# Mutating a minibinder against a SiaC family protein

The target is a SiaC family regulatory phosphoprotein domain-containing protein from Betaproteobacteria.

Target sequence: MQPIRAPRTDLTPEVIFSPAQGSLSIEGECYPENPNAFFGPIFTTLTSQLDAIKPPAFEVRIRLNYINSASTKAFRQLFSMMDALAAGGCRVSITWEHEEDDDAIQDLGTDLADGLHNIDFHPSPFTAA

Starting binder sequence: DLRAIRRLMQRLGQNDDKEYQREQLQRFYNYREKIFDTDDEEVKKAIKKLEKAIEKALNGDFSNKSLAELMRLFKAVFRALKREERQ

Here is the predicted structure of the unmutated complex.
């Protein structure tokens, strides 16, 4: 099994893939200069590991404070990958955490999930301190 | 108005063109006094920090790093004004 632990930076989120626990978390700021350079290796490992393991369940937690337009394509790819995994028999849940007043992040999550019928999508609002 | 701050943050996040982002930030800065209306000293301090960061970004190289810093400061001001409004 190949886990992922990408540290959070000013421009890129923390990414933790835990194949033994069947989980993926992405948290922080998403303003990479090159989204493909950041997400490409992550998605390659994620795809390879999930194809090999074929887990019965997989939990995704996402909390983005900020995201640039170029990075939304990466998240659309991620949601599509998760829906395909779910179509193959895995119980996939995506928890989309957003500030309750952040309409842009809330709407992004809803838009990403739109038209995907196999995942279990959970918007999860929170109040920032 | 809290909506003006949230709307600017959305515009800056939804369009990655630096010329567009700079233009939106400049327009917001020009009319900031109508938007930043508070007597609370802690909120004024947060606003001053944000205003300095905006000035620096407009006068220098406008990058994703400077934009990320601005977004953090905008959110801090938004939260401070929202707490004041709830009281």
């Amino acid at each position: 099994m190949q886990p992922i632990r990408a540290p959070r930076t000013d421009l890129t989120p923390e990414v933790i893939f835990s194949p033994a626990q069947g989980s993926l978390s992405i948290e922080g700021e998403c303003y990479p200069e090159n989204p493909n350079a950041f997400f490409g290796p992550i998605f390659t490992t994620l795809t390879s590991q999930l194809d090999a393991i074929k887990p019965p369940a997989f939990e995704v937690r996402i909390r983005l404070n900020y995201i640039n337009s170029a990075s939304t394509k990466a998240f659309r790819q991620l949601f599509s990958m998760m829906d395909a995994l779910a179509a193959g028999g895995c119980r996939v849940s995506i928890t989309w955490e957003h500030e309750e007043d952040d309409d842009a992040i809330q709407d992004l999550g809803t838009d990403l999930a739109d038209g995907l019928h196999n995942i279990d999508f959970h918007p999860s609002p929170f109040t920032a301190a | 108005d809290l909506r003006a701050i949230r709307r600017l943050m959305q515009r800056l996040g939804q369009n990655d063109d630096k010329e567009y982002q700079r233009e939106q930030l400049q327009r917001f800065y020009n009319y900031r006094e109508k938007i930043f209306d508070t007597d609370d000293e802690e909120v004024k301090k947060a606003i001053k920090k944000l205003e300095k960061a905006i000035e620096k970004a407009l006068n220098g190289d406008f990058s994703n790093k400077s934009l990320a810093e601005l977004m953090r400061l905008f959110k801090a001001v938004f939260r401070a004004l929202k707490r004041e409004e709830r009281q």

All structures and binding outcomes here are predictions, untested by experiment.

## Step 1: Arg6 to Tyr and Ala68 to His

Arg6, in the binder's first helix, grazes target Asp101, while Ala68, in its fourth helix, brushes target Asp10 and Leu11. Mutating them to Tyr and His is expected to lower affinity, so the starting design stays.

The variant has no reliable bound structure. Lost charge near an acidic loop or crowding at position 68 could be responsible.

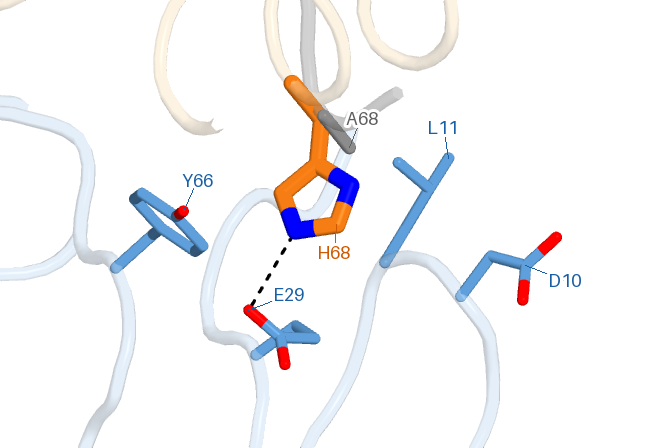
Ala68 to His, with the old side chain gray, the new one orange, and target Asp10, Leu11, Glu29 and Tyr66 blue. Dashes in these pictures mark polar contacts in a single prediction; the text follows the consensus of the predictions, so the two can differ.

## Step 2: Arg72 to Leu

Binder Arg72, in helix 4, rests against target Tyr66 and makes a backbone hydrogen bond to it. Mutation to Leu is predicted to render the binder less potent and is dropped.

Where this variant docks is uncertain. A shorter, branched side chain may lie less comfortably along the tyrosine ring.

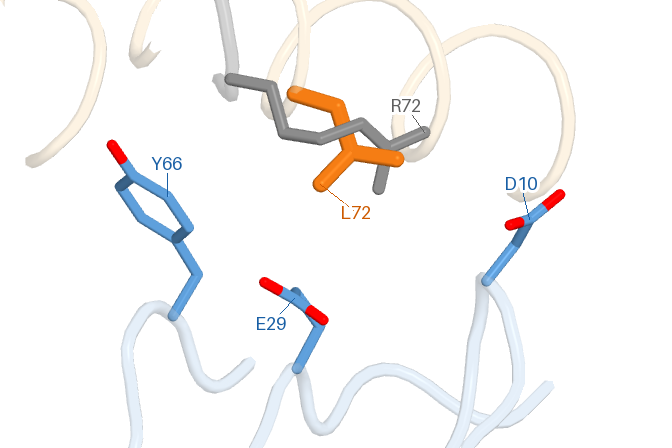
Arg72 to Leu, with target Asp10, Glu29 and Tyr66.

## Step 3: Gln10 to Arg

Gln10, in binder helix 1, has no lasting contact with the target. The Arg variant's predicted binding is stronger than that of the starting design, making it the best design so far.

Arg10 lies against target Ala104 and forms a salt bridge with Asp107. Its length and positive charge probably let it engage an acidic helix that glutamine leaves unused.

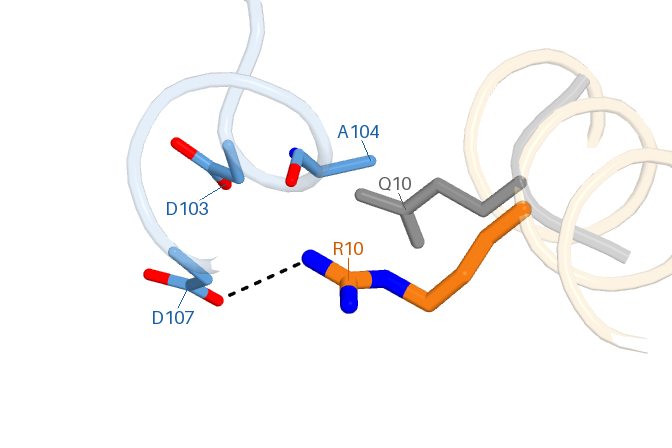
Gln10 to Arg, with target Asp103, Ala104 and Asp107.

## Step 4: Met71 to Gln and Lys75 to His

In binder helix 4, Met71 leans on target Tyr66, while Lys75 hydrogen-bonds to the backbone of target Asn65 and pairs with Glu99 and Asp102. Between this double mutant and the best design so far, the better predicted binder is the latter, by a wide margin.

No dependable complex emerges. Glutamine puts a polar amide beside an aromatic ring, and histidine is shorter than lysine and mostly uncharged, so either could hurt.

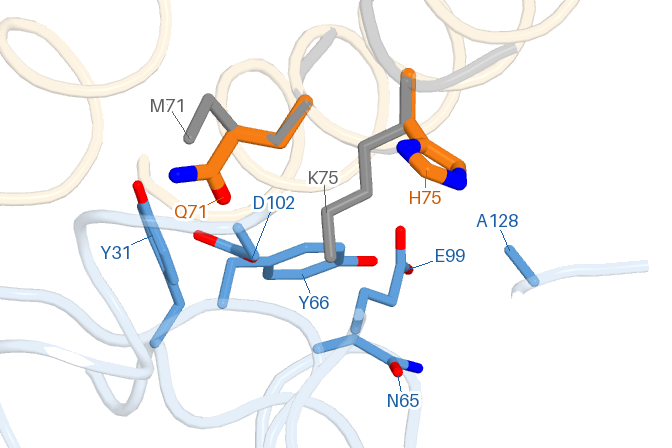
Met71 to Gln and Lys75 to His, overlaid on the earlier design's pose, with target Tyr31, Asn65, Tyr66, Glu99 and Asp102.

## Step 5: Arg6 to Asn and Asp16 to Leu

Binder Arg6 now hydrogen-bonds to the backbone of target Asp101. Asp16, in a binder loop, touches target Asn68 and Ser69 and hydrogen-bonds to the backbone of Ser69 and Ala70. Introducing Asn6 and Leu16 is expected to reduce affinity, and neither is kept.

The variant cannot be placed with confidence. Leucine's side chain cannot accept hydrogen bonds and asparagine lacks arginine's reach, so both are plausible causes.

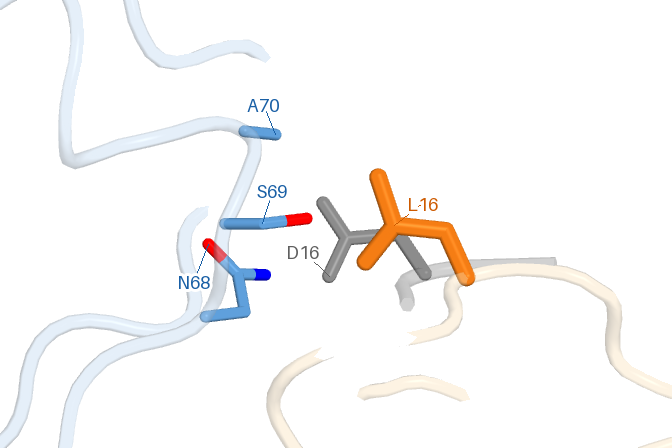
Asp16 to Leu, with target Asn68, Ser69 and Ala70.

## Step 6: Phe78 to Leu

Phe78, in binder helix 4, presses against target Asp101. Mutation to Leu renders the binder more potent in the prediction and is carried forward.

Leu78 itself makes no persistent target contact. Binder Arg6 gains salt bridges to target Glu99 and Asp101 and packing against Asp102, while binder Arg79 and Lys82 stop packing against target Ala128 and Asp101, respectively. Removing the bulky ring may let the acidic loop settle around Arg6.

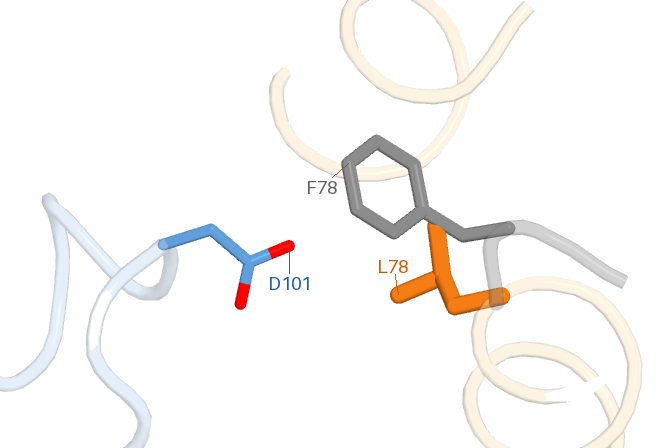
Phe78 to Leu, with target Asp101.

## Step 7: Arg6 to Lys

Binder Arg6 now forms salt bridges with target Glu99, Asp101 and Asp102. The Lys variant's computed binding is weaker than that of the best design so far, so arginine stays.

Lys6 still touches target Asp101 and bonds to its backbone, but the salt bridges vanish, as does binder Ala68's hydrogen bond to target Tyr66. Charge alone seems insufficient: arginine's broad guanidinium group can span neighboring carboxylates more readily than lysine's amine.

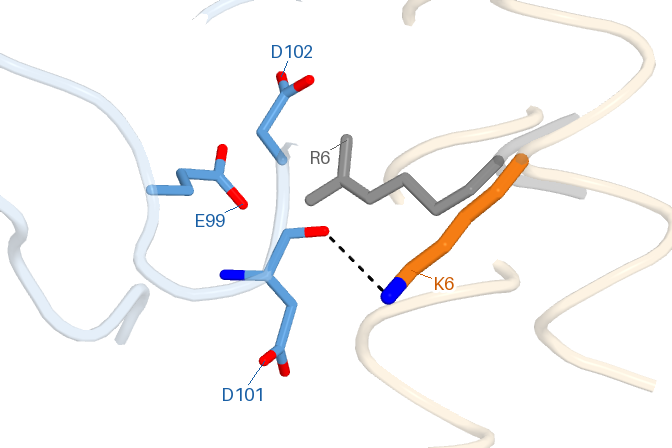
Arg6 to Lys, with target Glu99, Asp101 and Asp102.

## Step 8: Ala68 to Val

Binder Ala68 hydrogen-bonds through its backbone to target Tyr66. Of the Val variant and the best design so far, neither is the clearly better predicted binder, and alanine is retained.

Val68 touches target Leu11 and Tyr31, and binder Met9 and Lys75 gain contact with target Tyr66. This extra packing may merely offset the backbone hydrogen bond, which no longer appears.

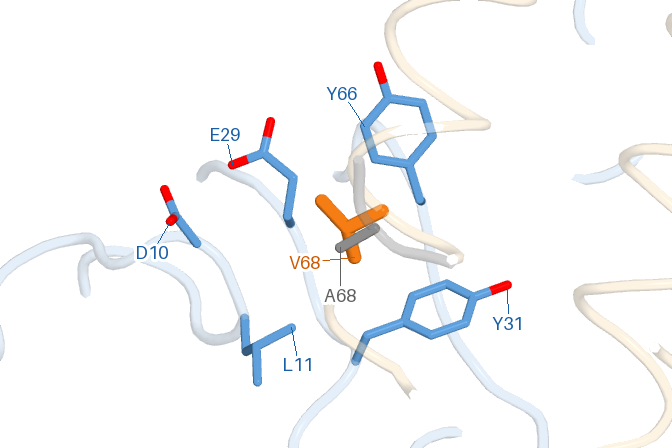
Ala68 to Val, with target Leu11, Tyr31 and Tyr66.

## Step 9: Lys65 to Arg and Leu67 to Glu

Early in binder helix 4, Lys65 skims target Leu11 and Glu33, and Leu67 sits against target Tyr31. Mutating them to Arg and Glu is expected to lower affinity sharply, so the pair is rejected.

The bound arrangement is too uncertain to inspect. Putting a carboxylate against an aromatic ring is a plausible cost, because charged groups resist losing their water, but this step does not separate the mutations.

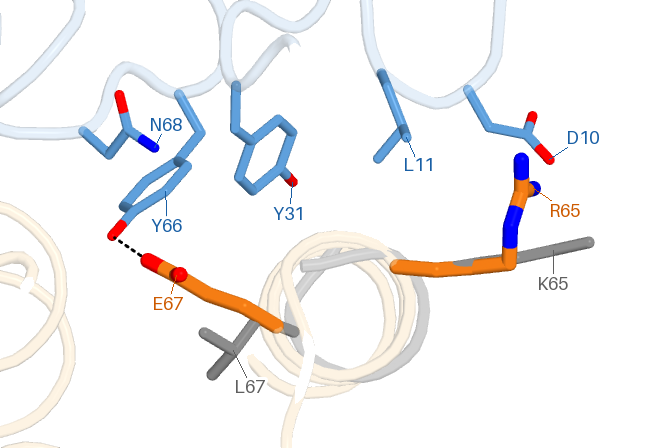
Lys65 to Arg and Leu67 to Glu, with target Asp10, Leu11 and Tyr31.

## Step 10: Gly13 to Met and Phe62 to Ile

Gly13, in binder helix 1, shares a backbone-to-backbone hydrogen bond with target Ser69. Phe62, in a binder loop, has no consistent target contact. Together, Met13 and Ile62 are predicted to render the binder far more potent, and both are kept.

Met13 preserves the backbone bond and nestles against target Tyr31, Tyr66 and Ile67, while binder Lys75 gains contact with target Tyr66. Methionine's flexible chain probably fits this hydrophobic patch well. Ile62 remains outside the interface, though it could contribute through the binder's fold.

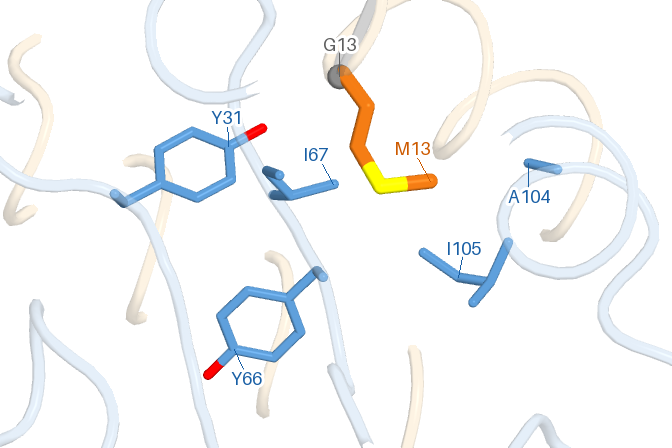
Gly13 to Met, with target Tyr31, Tyr66 and Ile67.

## Step 11: Arg6 to Ala and Lys75 to Arg

Binder Arg6 engages target Glu99, Asp101 and Asp102, while binder Lys75 lies along target Asn65 and Tyr66 and pairs with Glu99. The double mutant's modelled binding is far weaker than that of the best design so far, and it is discarded.

Ala6 loses hold of the target, and binder Met13 leaves target Tyr31. Arg75 bonds to the backbone of target Asn65 and pairs with Glu99 and Asp102, and binder Arg79 and Lys82 also gain contacts. These gains apparently cannot replace Arg6, consistent with step 7, although Arg75 may carry its own cost.

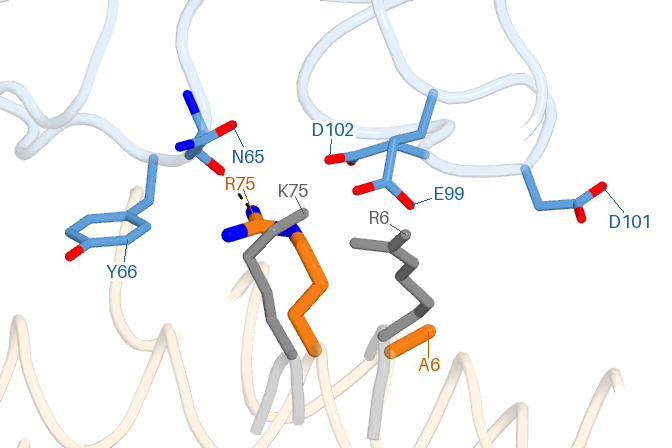
Arg6 to Ala and Lys75 to Arg, with target Asn65, Tyr66, Glu99, Asp101 and Asp102.

## Step 12: Lys65 to Arg and Arg79 to His

In binder helix 4, Lys65 only brushes target Leu11 and Glu33, and Arg79 just reaches target Ala129. Between the best design so far and this variant, the better predicted binder is the variant, which takes over.

Arg65 forms a salt bridge with target Asp10, and His79 hydrogen-bonds to target Glu99 and touches Ala128. Binder Lys82 also pairs with target Glu99, and binder Ala68 gains the contact with target Tyr31 that Met13 loses. Either mutation could be helping. Since Arg65 is tolerated here, Glu67 becomes the likelier culprit in step 9.

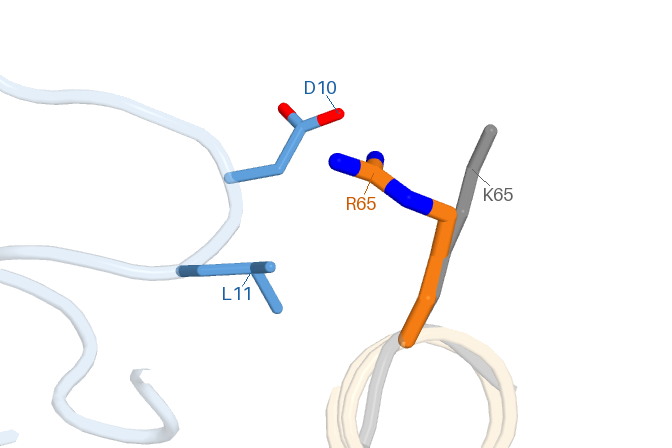
Lys65 to Arg, with target Asp10 and Leu11.

## Step 13: Asn15 to Tyr and Leu67 to Phe

Asn15, in a binder loop, lightly touches target Ser69, and binder Leu67 rests on target Tyr31. Mutating them to Tyr and Phe is expected to lower affinity greatly, so neither is adopted.

Phe67 still meets target Tyr31, while Tyr15 finds no stable partner on the target. Binder Met13 loses target Ile67, and binder Asp16 loses its hydrogen bond and packing with target Ser69. Either new ring might displace this stretch of the binder.

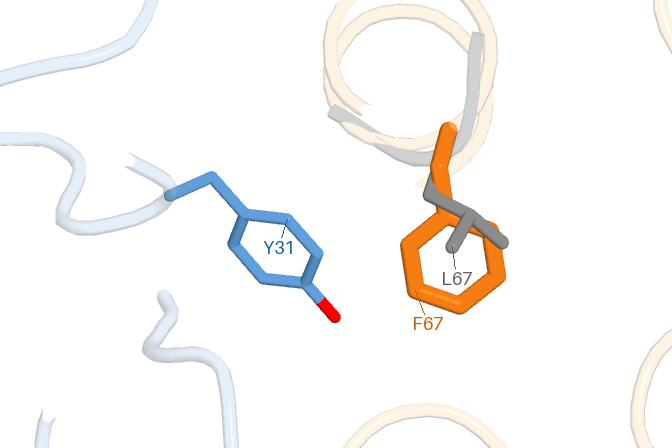
Leu67 to Phe, with target Tyr31.

## Step 14: Met13 to Gly

Binder Met13 contacts target Tyr66 and Ile67 and shares a backbone hydrogen bond with Ser69. Returning it to Gly is predicted to render the binder less potent, so methionine stays.

The backbone bond survives, but the side-chain packing disappears. Binder Ala68 also loses target Tyr31, while binder Asp16 picks up target Asn68. Because Ile62 is unchanged, this comparison isolates a contribution from Met13, probably through covering hydrophobic surface.

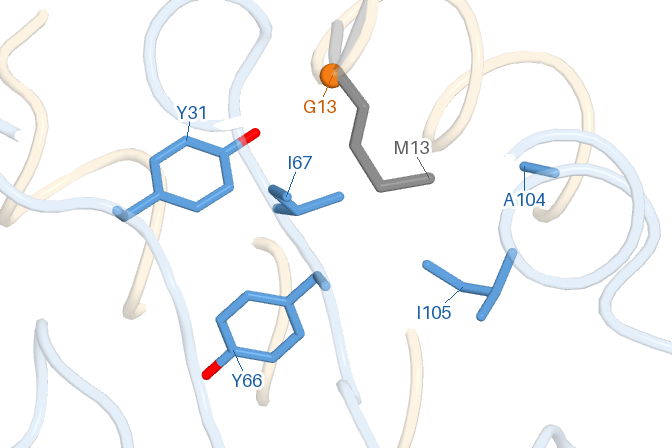
Met13 to Gly, with target Tyr31, Tyr66 and Ile67.

## Step 15: Gln14 to Glu

Gln14, in binder helix 1, makes only glancing contact with target Ser69. The Glu variant's predicted binding is on par with that of the best design so far, which is retained.

Glu14 is equally peripheral. Binder Arg10 gains packing against target Asp107, and binder Arg6 loses packing against target Asp101. The added charge probably stays in water, where it matters little.

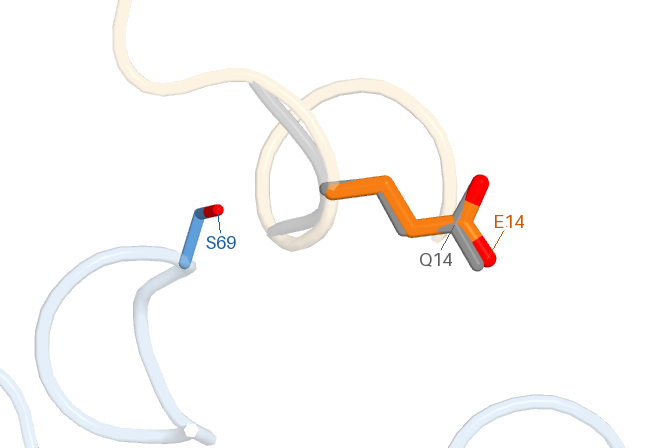
Gln14 to Glu, with target Ser69.

## Step 16: Met13 to Leu

Binder Met13 lies against target Tyr66 and Ile67, with its backbone bonded to Ser69. Of the Leu variant and the best design so far, the latter is by far the better predicted binder, and it stays.

Leu13 keeps the backbone bond and touches target Tyr31, Tyr66 and Asn68, but misses Ile67. Binder Asp16 loses its grip on target Ser69, and binder Arg6 loses packing against target Asp101. Leucine's branched shape may push the neighboring loop out of place, suggesting that shape matters here as well as hydrophobicity.

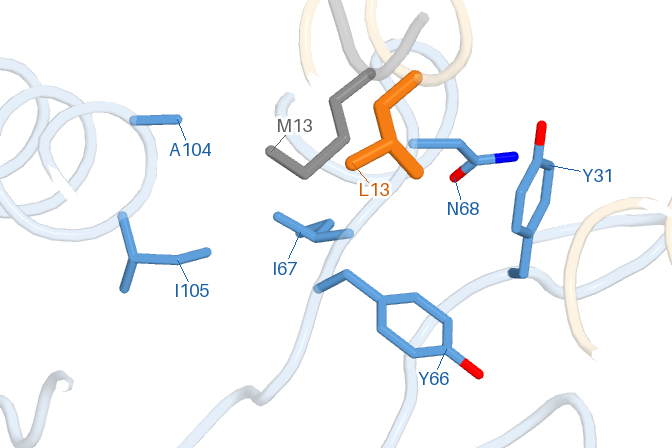
Met13 to Leu, with target Tyr31, Tyr66, Ile67 and Asn68.

## The final design

The best design overall comes from step 12 and is predicted to bind far better than the start, with a confidently modelled interface. It carries Gln10 to Arg, Gly13 to Met, Phe62 to Ile, Lys65 to Arg, Phe78 to Leu and Arg79 to His.

Final sequence: DLRAIRRLMRRLMQNDDKEYQREQLQRFYNYREKIFDTDDEEVKKAIKKLEKAIEKALNGDISNRSLAELMRLFKAVLHALKREERQ

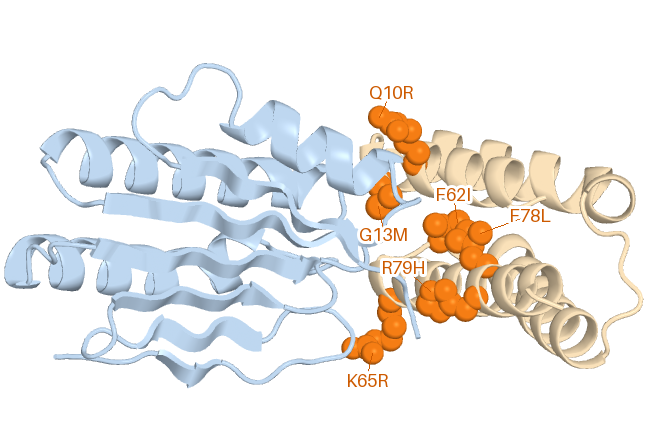
The final complex, with the target pale blue, the binder pale orange, and side chains that differ from the start as orange spheres.

## What this target wants from a binder

The predictions favor positive side chains facing the target's acidic surface. Binder Arg6 serves target Glu99, Asp101 and Asp102 better than lysine does, and binder Arg10 reaches target Asp107. On helix 4, Lys75, His79 and Lys82 gather around target Glu99, and Arg65 meets target Asp10, though their individual contributions are unresolved.

Around target Tyr31, Tyr66 and Ile67, the predictions favor well-fitted nonpolar side chains. Binder Met13 has the clearest support, with Leu67, Ala68 and Met71 completing the patch. Nearby, they favor keeping binder Arg72, and the final model retains hydrogen bonds from binder Asp16 and Asn64 to the target's backbone.

They disfavor glycine or leucine at binder position 13 and phenylalanine at 78. Polar replacements at 67 and 71 also look risky, although these appear only in double mutants. Finally, they favor leaving binder Asp16 seated on target Ser69, since losing that contact accompanies large drops in predicted binding.